# Reshaping a nanobody against Immunity protein 7

An arginine stood on a largely helical face of our target, offering both a positive charge and a long flank to pack against. The target was Immunity protein 7 of a polymorphic toxin system from Eubacteriales.

Target sequence: MVELHGWLSVSATYKDEDSLADFDPDKVLQTVKEIISASGYKIRLKYQNGSAFIDTLICSNHHTKEVDDIIGLYRRISEVATGSYGMIFIRDDEDAEHSNEFQVYVFKKGKCTMKTDTEFSPCIPKIEDAVC

Starting nanobody: EVQLVESGGGLVQPGGSLRLSCAASGSAFSVLDMAWYRQAPGKGRELVAGIRKDGSAEYADSVKGRFTISRDNAKNTLYLQMNSLRPEDTAVYYCAFSLGRLGSESGLHYWGQGTLVTVSS

Folding the sequences together gives this model.
Amino acid sequence: MVELHGWLSVSATYKDEDSLADFDPDKVLQTVKEIISASGYKIRLKYQNGSAFIDTLICSNHHTKEVDDIIGLYRRISEVATGSYGMIFIRDDEDAEHSNEFQVYVFKKGKCTMKTDTEFSPCIPKIEDAVC
Amino acid sequence: EVQLVESGGGLVQPGGSLRLSCAASGSAFSVLDMAWYRQAPGKGRELVAGIRKDGSAEYADSVKGRFTISRDNAKNTLYLQMNSLRPEDTAVYYCAFSLGRLGSESGLHYWGQGTLVTVSS
Repeated sequence: MVELHGWLSVSATYKDEDSLADFDPDKVLQTVKEIISASGYKIRLKYQNGSAFIDTLICSNHHTKEVDDIIGLYRRISEVATGSYGMIFIRDDEDAEHSNEFQVYVFKKGKCTMKTDTEFSPCIPKIEDAVC
Repeated sequence: EVQLVESGGGLVQPGGSLRLSCAASGSAFSVLDMAWYRQAPGKGRELVAGIRKDGSAEYADSVKGRFTISRDNAKNTLYLQMNSLRPEDTAVYYCAFSLGRLGSESGLHYWGQGTLVTVSS
């Protein structure tokens, strides 16, 4: 079983000061919309209080191509709209190394880093953790 | 919606050459990785060549040294130069966007329609 929770606050920003005069936040957001369209997935860019967001929930029996594509989508959006921040929180119980834990993709400042979750993992408590 | 349109396929003799083109709409082309796939009759779709947004390319072993992938971001166009064509290169050729890993593809709705290449005496 795969359980994936993703969210991203989408915000355009310029990449460096040398391109500041050419920076167009509306063009960046249009490119984000085109990346979403090119993915072929039904991901809505939602507006709340003048801010743009996406979110994703996947609950499937197996690790599908969609899981990899959604992670790639969040990464590409974050690279283009470098003011964006958010995360993908994923557990895959068929993963060879991380079957009993969530992995966290953290997106910010155009970068993606991975870490193991310490708040909800291990997902199935280990017997040796019990103390009598 | 983003569209991909392949062209340049046709009938060619063994040892011949063809150049495939893929025209893309919109501004997403320059920020996405791109790939060519092919599907021979009765077979699954296979990766032929991929090119990252930075221009770095990779090739399937069966086409390495004979095919060259390239992109022109100013024209939103992906190319595949196919030289020294063989009968086993006969297939429908498709272009696609990639979301980060070459060889990874999503559903058919962001694939092109394909262009048929026939290599025959």

Numbering ran sequentially along each chain, without an antibody scheme. Every structure and binding effect here was computed, and none was measured.

That arginine, R76, began in a salt bridge with binder D33. The binder's CDR1 lay along target T31, E34 and I35, while CDR3 reached target S39, K65 and D69. Each trial modified the reference, the best design up to then.

## Trial 1: G26->L and V31->I

The call for G26->L with V31->I was that predicted binding stayed about flat. In CDR1, L26 leaned on target E34, which glycine had only grazed. I31 kept target V80 but traded I35 for V28 and T31 as the pose shifted. The gains and losses apparently balanced, and the reference stood.

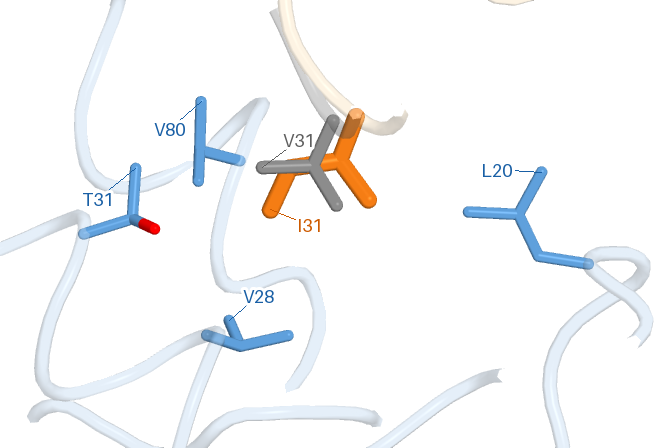
V31->I near target V28, T31 and V80, with the old binder overlaid on the new pose; old side chains are gray, new ones orange and target residues blue. Each close-up shows one of several predicted models, with close polar atoms joined by dashes; a bond that most other predictions lack is treated as absent in the text.

## Trial 2: D33->M, S104->N and S106->R

With D33->M, S104->N and S106->R installed, the binder was predicted to be far inferior. It could not be placed reliably, so any explanation was tentative. Methionine could not replace the salt bridge to target R76, but both CDR3 serines had changed too.

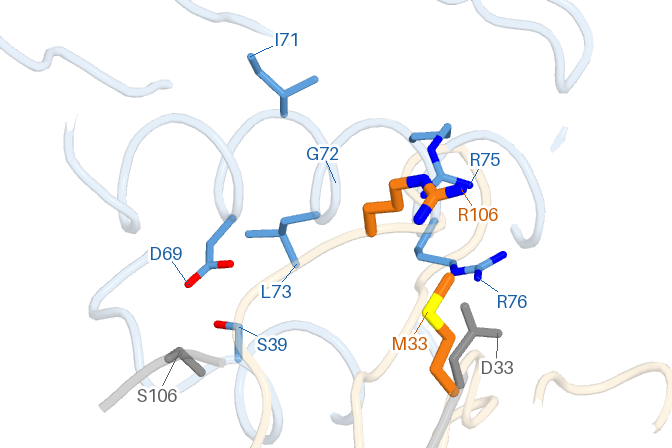
S106->R and D33->M laid onto the earlier pose, near target D69, R75 and R76.

## Trial 3: G26->I and V31->W

The computed effect of G26->I with V31->W was favorable. I26 only brushed the target. W31 kept valine's contacts with target I35 and V80, added T31 and E79, and hydrogen-bonded through its backbone to R76. The broad ring plausibly covered this partly hydrophobic patch better. Both substitutions entered the reference.

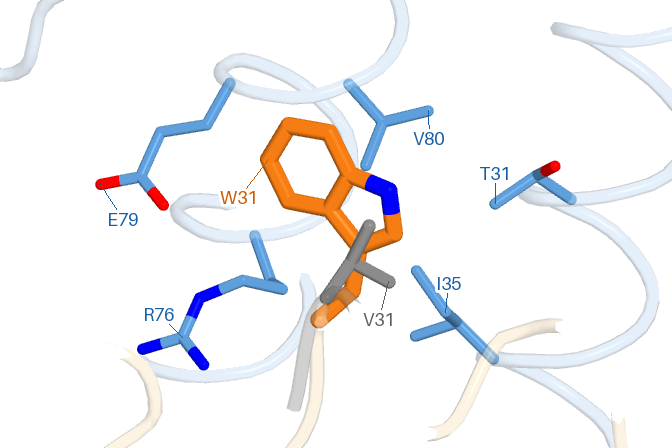
V31->W among target T31, I35, R76, E79 and V80.

## Trial 4: S98->I and R101->P

Following S98->I and R101->P, the target was predicted to be bound better than by the reference. In CDR3, I98 made no lasting target contact, while P101 still rested on target D68 but gave up arginine's salt bridge. The contacts did not explain the gain, though proline may have stiffened the loop. Both were carried forward.

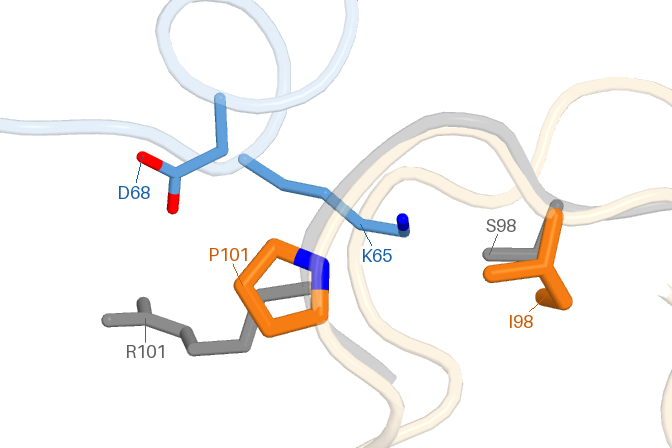
R101->P and S98->I beside target K65 and D68.

## Trial 5: W31->Y and G107->E

There was reason to expect that W31->Y with G107->E made binding much weaker. In a shifted pose, the smaller ring met target V28 and V80 but lost T31, I35, E79 and the backbone bond to R76. E107 merely skimmed target D69, a like charge.

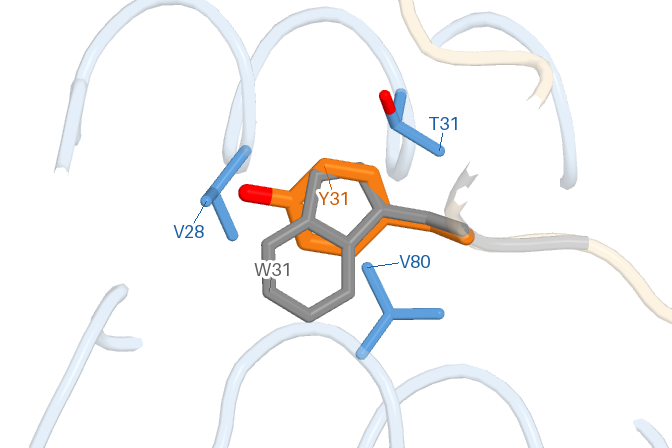
W31->Y near target V28, T31 and V80, with the old binder overlaid on the new pose.

## Trial 6: W31->Y and G100->L

For W31->Y with G100->L, the prediction was binding sharply down. Y31 kept the backbone bond to target R76 but packed only against V28. L100 exchanged glycine's backbone bond to target D69 for packing on D69, G72 and L73. The pose moved, and binder D33 lost its salt bridge.

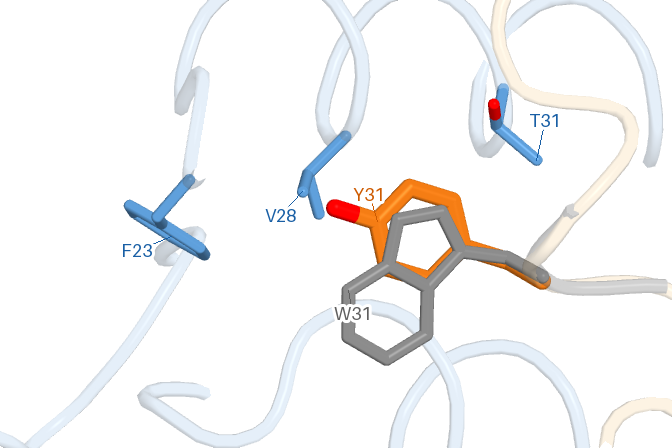
W31->Y near target F23, V28 and T31, with the old binder overlaid on the new pose.

## Trial 7: A28->K and S106->G

Carrying A28->K and S106->G, the binder was modelled as far inferior. K28 found a salt bridge with target D22 but lost alanine's backbone bond to E34, and the pose shifted. G106, like serine, hardly engaged the target.

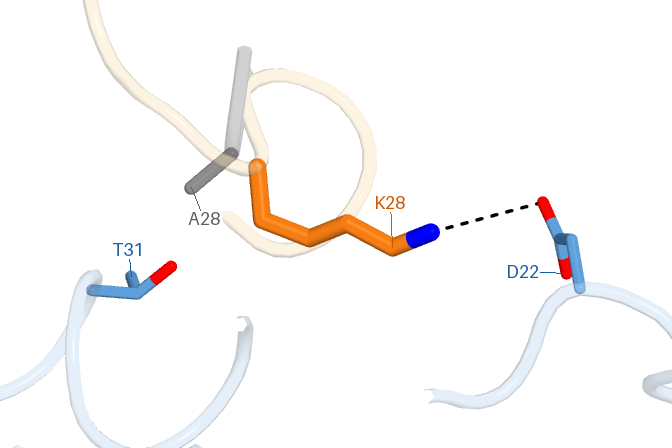
A28->K near target D22 and T31, with the old binder overlaid on the new pose.

## Trial 8: A28->L and S106->L

The predicted effect of A28->L with S106->L was strongly detrimental. L28 left target E34 for K27, V28 and T31, while L106 settled against D69 and G72. As with lysine, a larger residue 28 may have displaced CDR1, although position 106 changed both times.

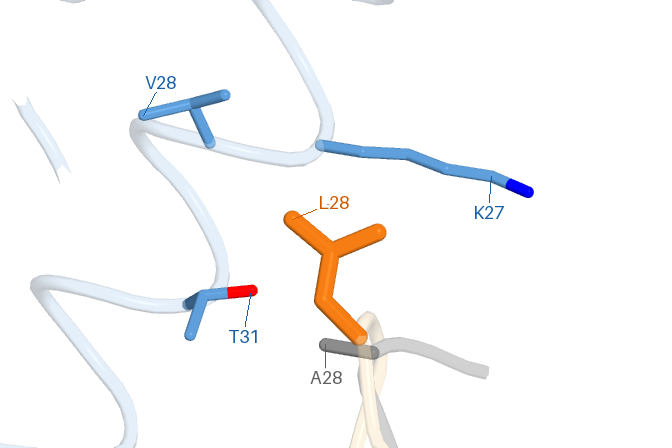
A28->L near target K27, V28 and T31, with the old binder overlaid on the new pose.

## Trial 9: P101->N, L108->P and H109->F

After P101->N, L108->P and H109->F, the target was expected to be bound far worse than by the reference. N101 let go of target D68, and P108 scarcely reached K65. F109, lacking histidine's polar ring atoms, lost the hydrogen bond to target Y41 and the packing around it.

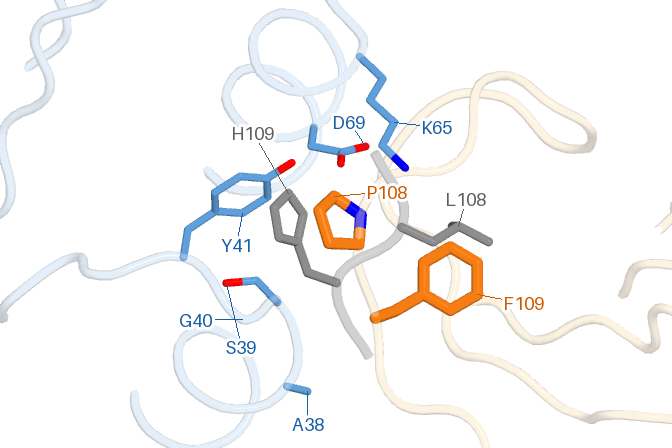
H109->F and L108->P near target G40, Y41 and K65.

## Trial 10: W31->Y, G100->L and G107->E

There was reason to expect stronger binding from W31->Y, G100->L and G107->E together. In a new pose, Y31 held target T31 and V80. L100 lay against target G72 and L73 with a backbone bond to R76, and the backbone of E107 bonded to K65. Binder D33 lost its salt bridge.

This became the reference. Either CDR3 substitution without the other had fared badly alongside Y31, so the two seemed to cooperate, perhaps by reshaping the loop as both flexible glycines went.

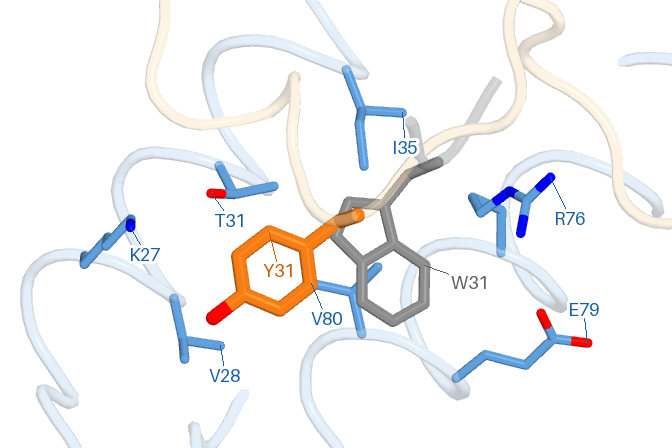
W31->Y among target T31, I35, R76 and V80.

## Trial 11: S104->N and L108->M

The call for S104->N with L108->M was that predicted binding went down. N104 lost serine's hydrogen bond to target R75. Leucine had nestled among target S39, Y41, D69 and L73, whereas the flexible methionine only grazed K65 and D69 in a shifted pose.

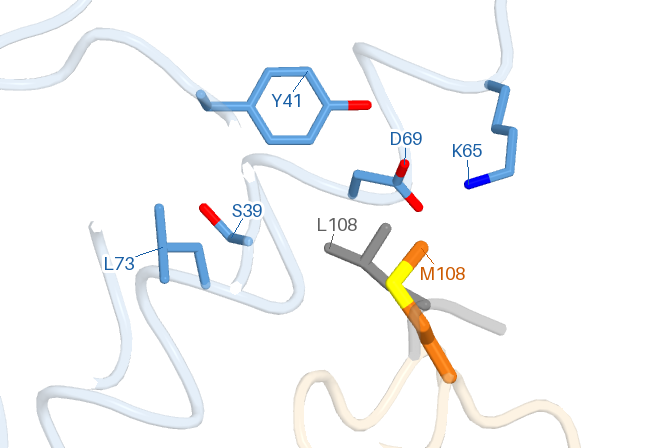
L108->M near target S39, Y41, K65, D69 and L73.

## Trial 12: L100->V and L108->T

With L100->V and L108->T installed, the binder was predicted to be far inferior. V100 lost target L73 and the backbone bond to R76, and T108 slipped from leucine's niche as the pose moved. Both shorter side chains probably lacked the reach for L73.

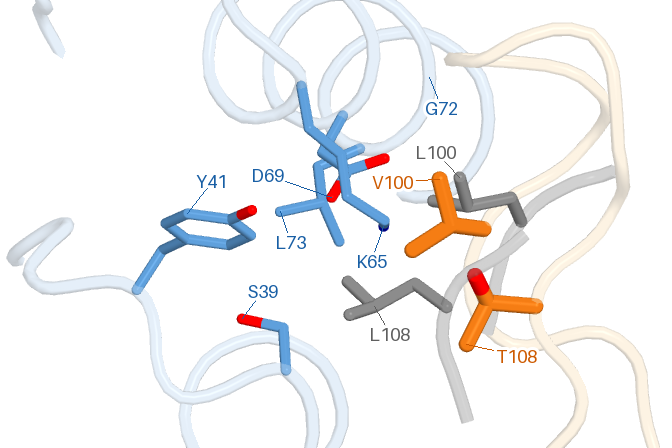
L100->V and L108->T near target Y41, D69, G72 and L73.

## Trial 13: I98->L and P101->R

The computed effect of I98->L with P101->R was strongly detrimental. Residue 98 stayed at the fringe of target R76. Proline had fitted against target G72, R75 and R76; arginine gained a salt bridge to E79 but lost that fit and approached the like charge of R75.

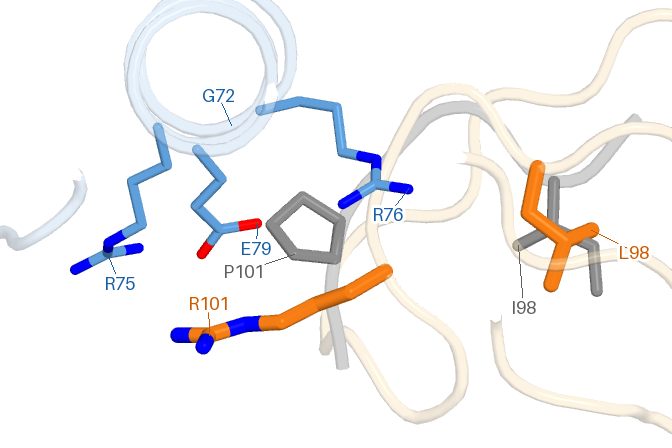
P101->R and I98->L near target G72, R75, R76 and E79.

## Trial 14: I26->Q, L100->I and P101->L

Following I26->Q, L100->I and P101->L, the target was predicted to be bound far worse than by the reference. No dependable pose emerged, leaving the cause uncertain. The replaced residues had packed against target E34 and the helix from G72 to R76.

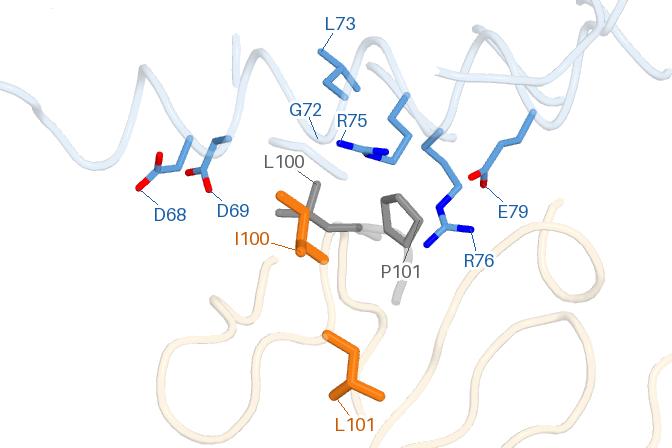
L100->I and P101->L near target G72, L73, R75 and R76.

## Trial 15: Y31->I and P101->R

There was reason to expect much weaker binding from Y31->I with P101->R. I31 kept target V80 and gained a backbone bond to R76, but lost T31. R101 hardly reached target E79, and binder L100 lost its bond to R76, again suggesting that proline supported this loop arrangement.

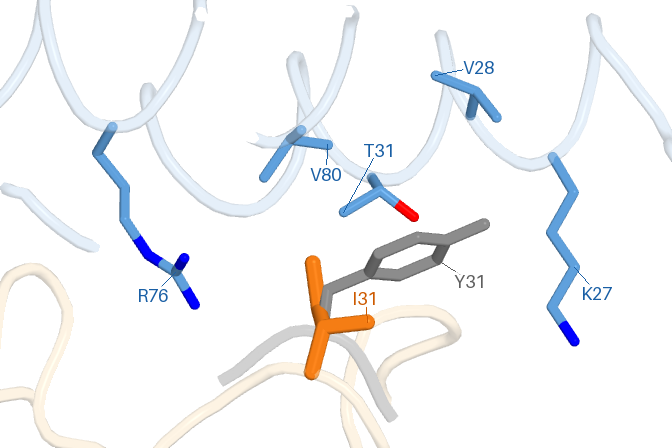
Y31->I near target T31, R76 and V80.

## Trial 16: L100->Y and S104->T

For L100->Y with S104->T, the prediction was binding sharply down. Y100 hydrogen-bonded to target D69 but abandoned L73 and R76, while T104 lost the bond to R75. Binder D33 regained its salt bridge, which evidently did not compensate.

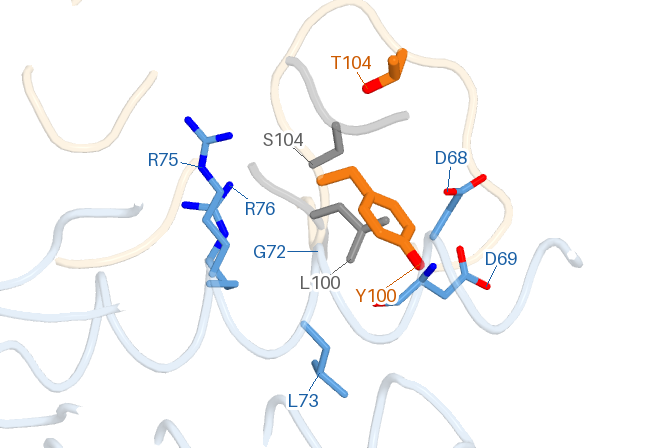
L100->Y and S104->T near target D69, L73, R75 and R76.

## What this target wanted

The best design came from trial 10, carrying G26->I, V31->Y, S98->I, G100->L, R101->P and G107->E. It had a confidently modelled interface and was predicted to bind far better than the start.

Final sequence: EVQLVESGGGLVQPGGSLRLSCAASISAFSYLDMAWYRQAPGKGRELVAGIRKDGSAEYADSVKGRFTISRDNAKNTLYLQMNSLRPEDTAVYYCAFILLPLGSESELHYWGQGTLVTVSS

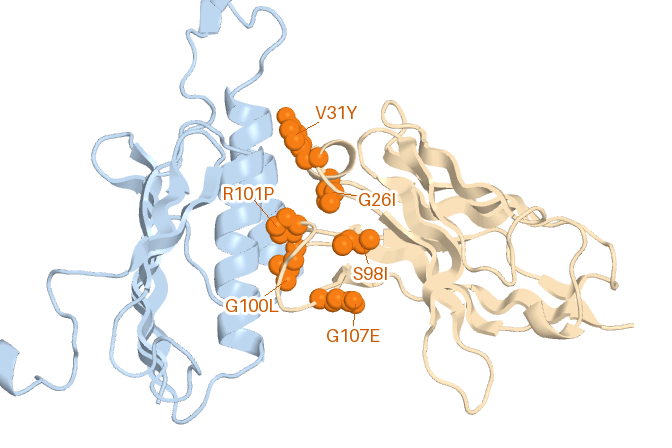
The whole final complex, with the target pale blue, the binder pale orange and side chains differing from the start as orange spheres.

Substitutions always came in groups, so individual preferences remained inferences. In CDR1, the predictions favored a small residue 28 with its backbone bonded to target E34, and an aromatic residue 31 across target T31 and V80.

In CDR3, they favored leucine at 100 paired with glutamate at 107, proline at 101 against target G72, R75 and R76, serine at 104 bonding to R75, and leucine at 108 beside target Y41 and L73. Target R76 was held by packing and by bonds to the backbone of binder L99 and L100.

The predictions argued against enlarging residue 28, shortening the leucines at 100 and 108, or giving up close packing for a new salt bridge.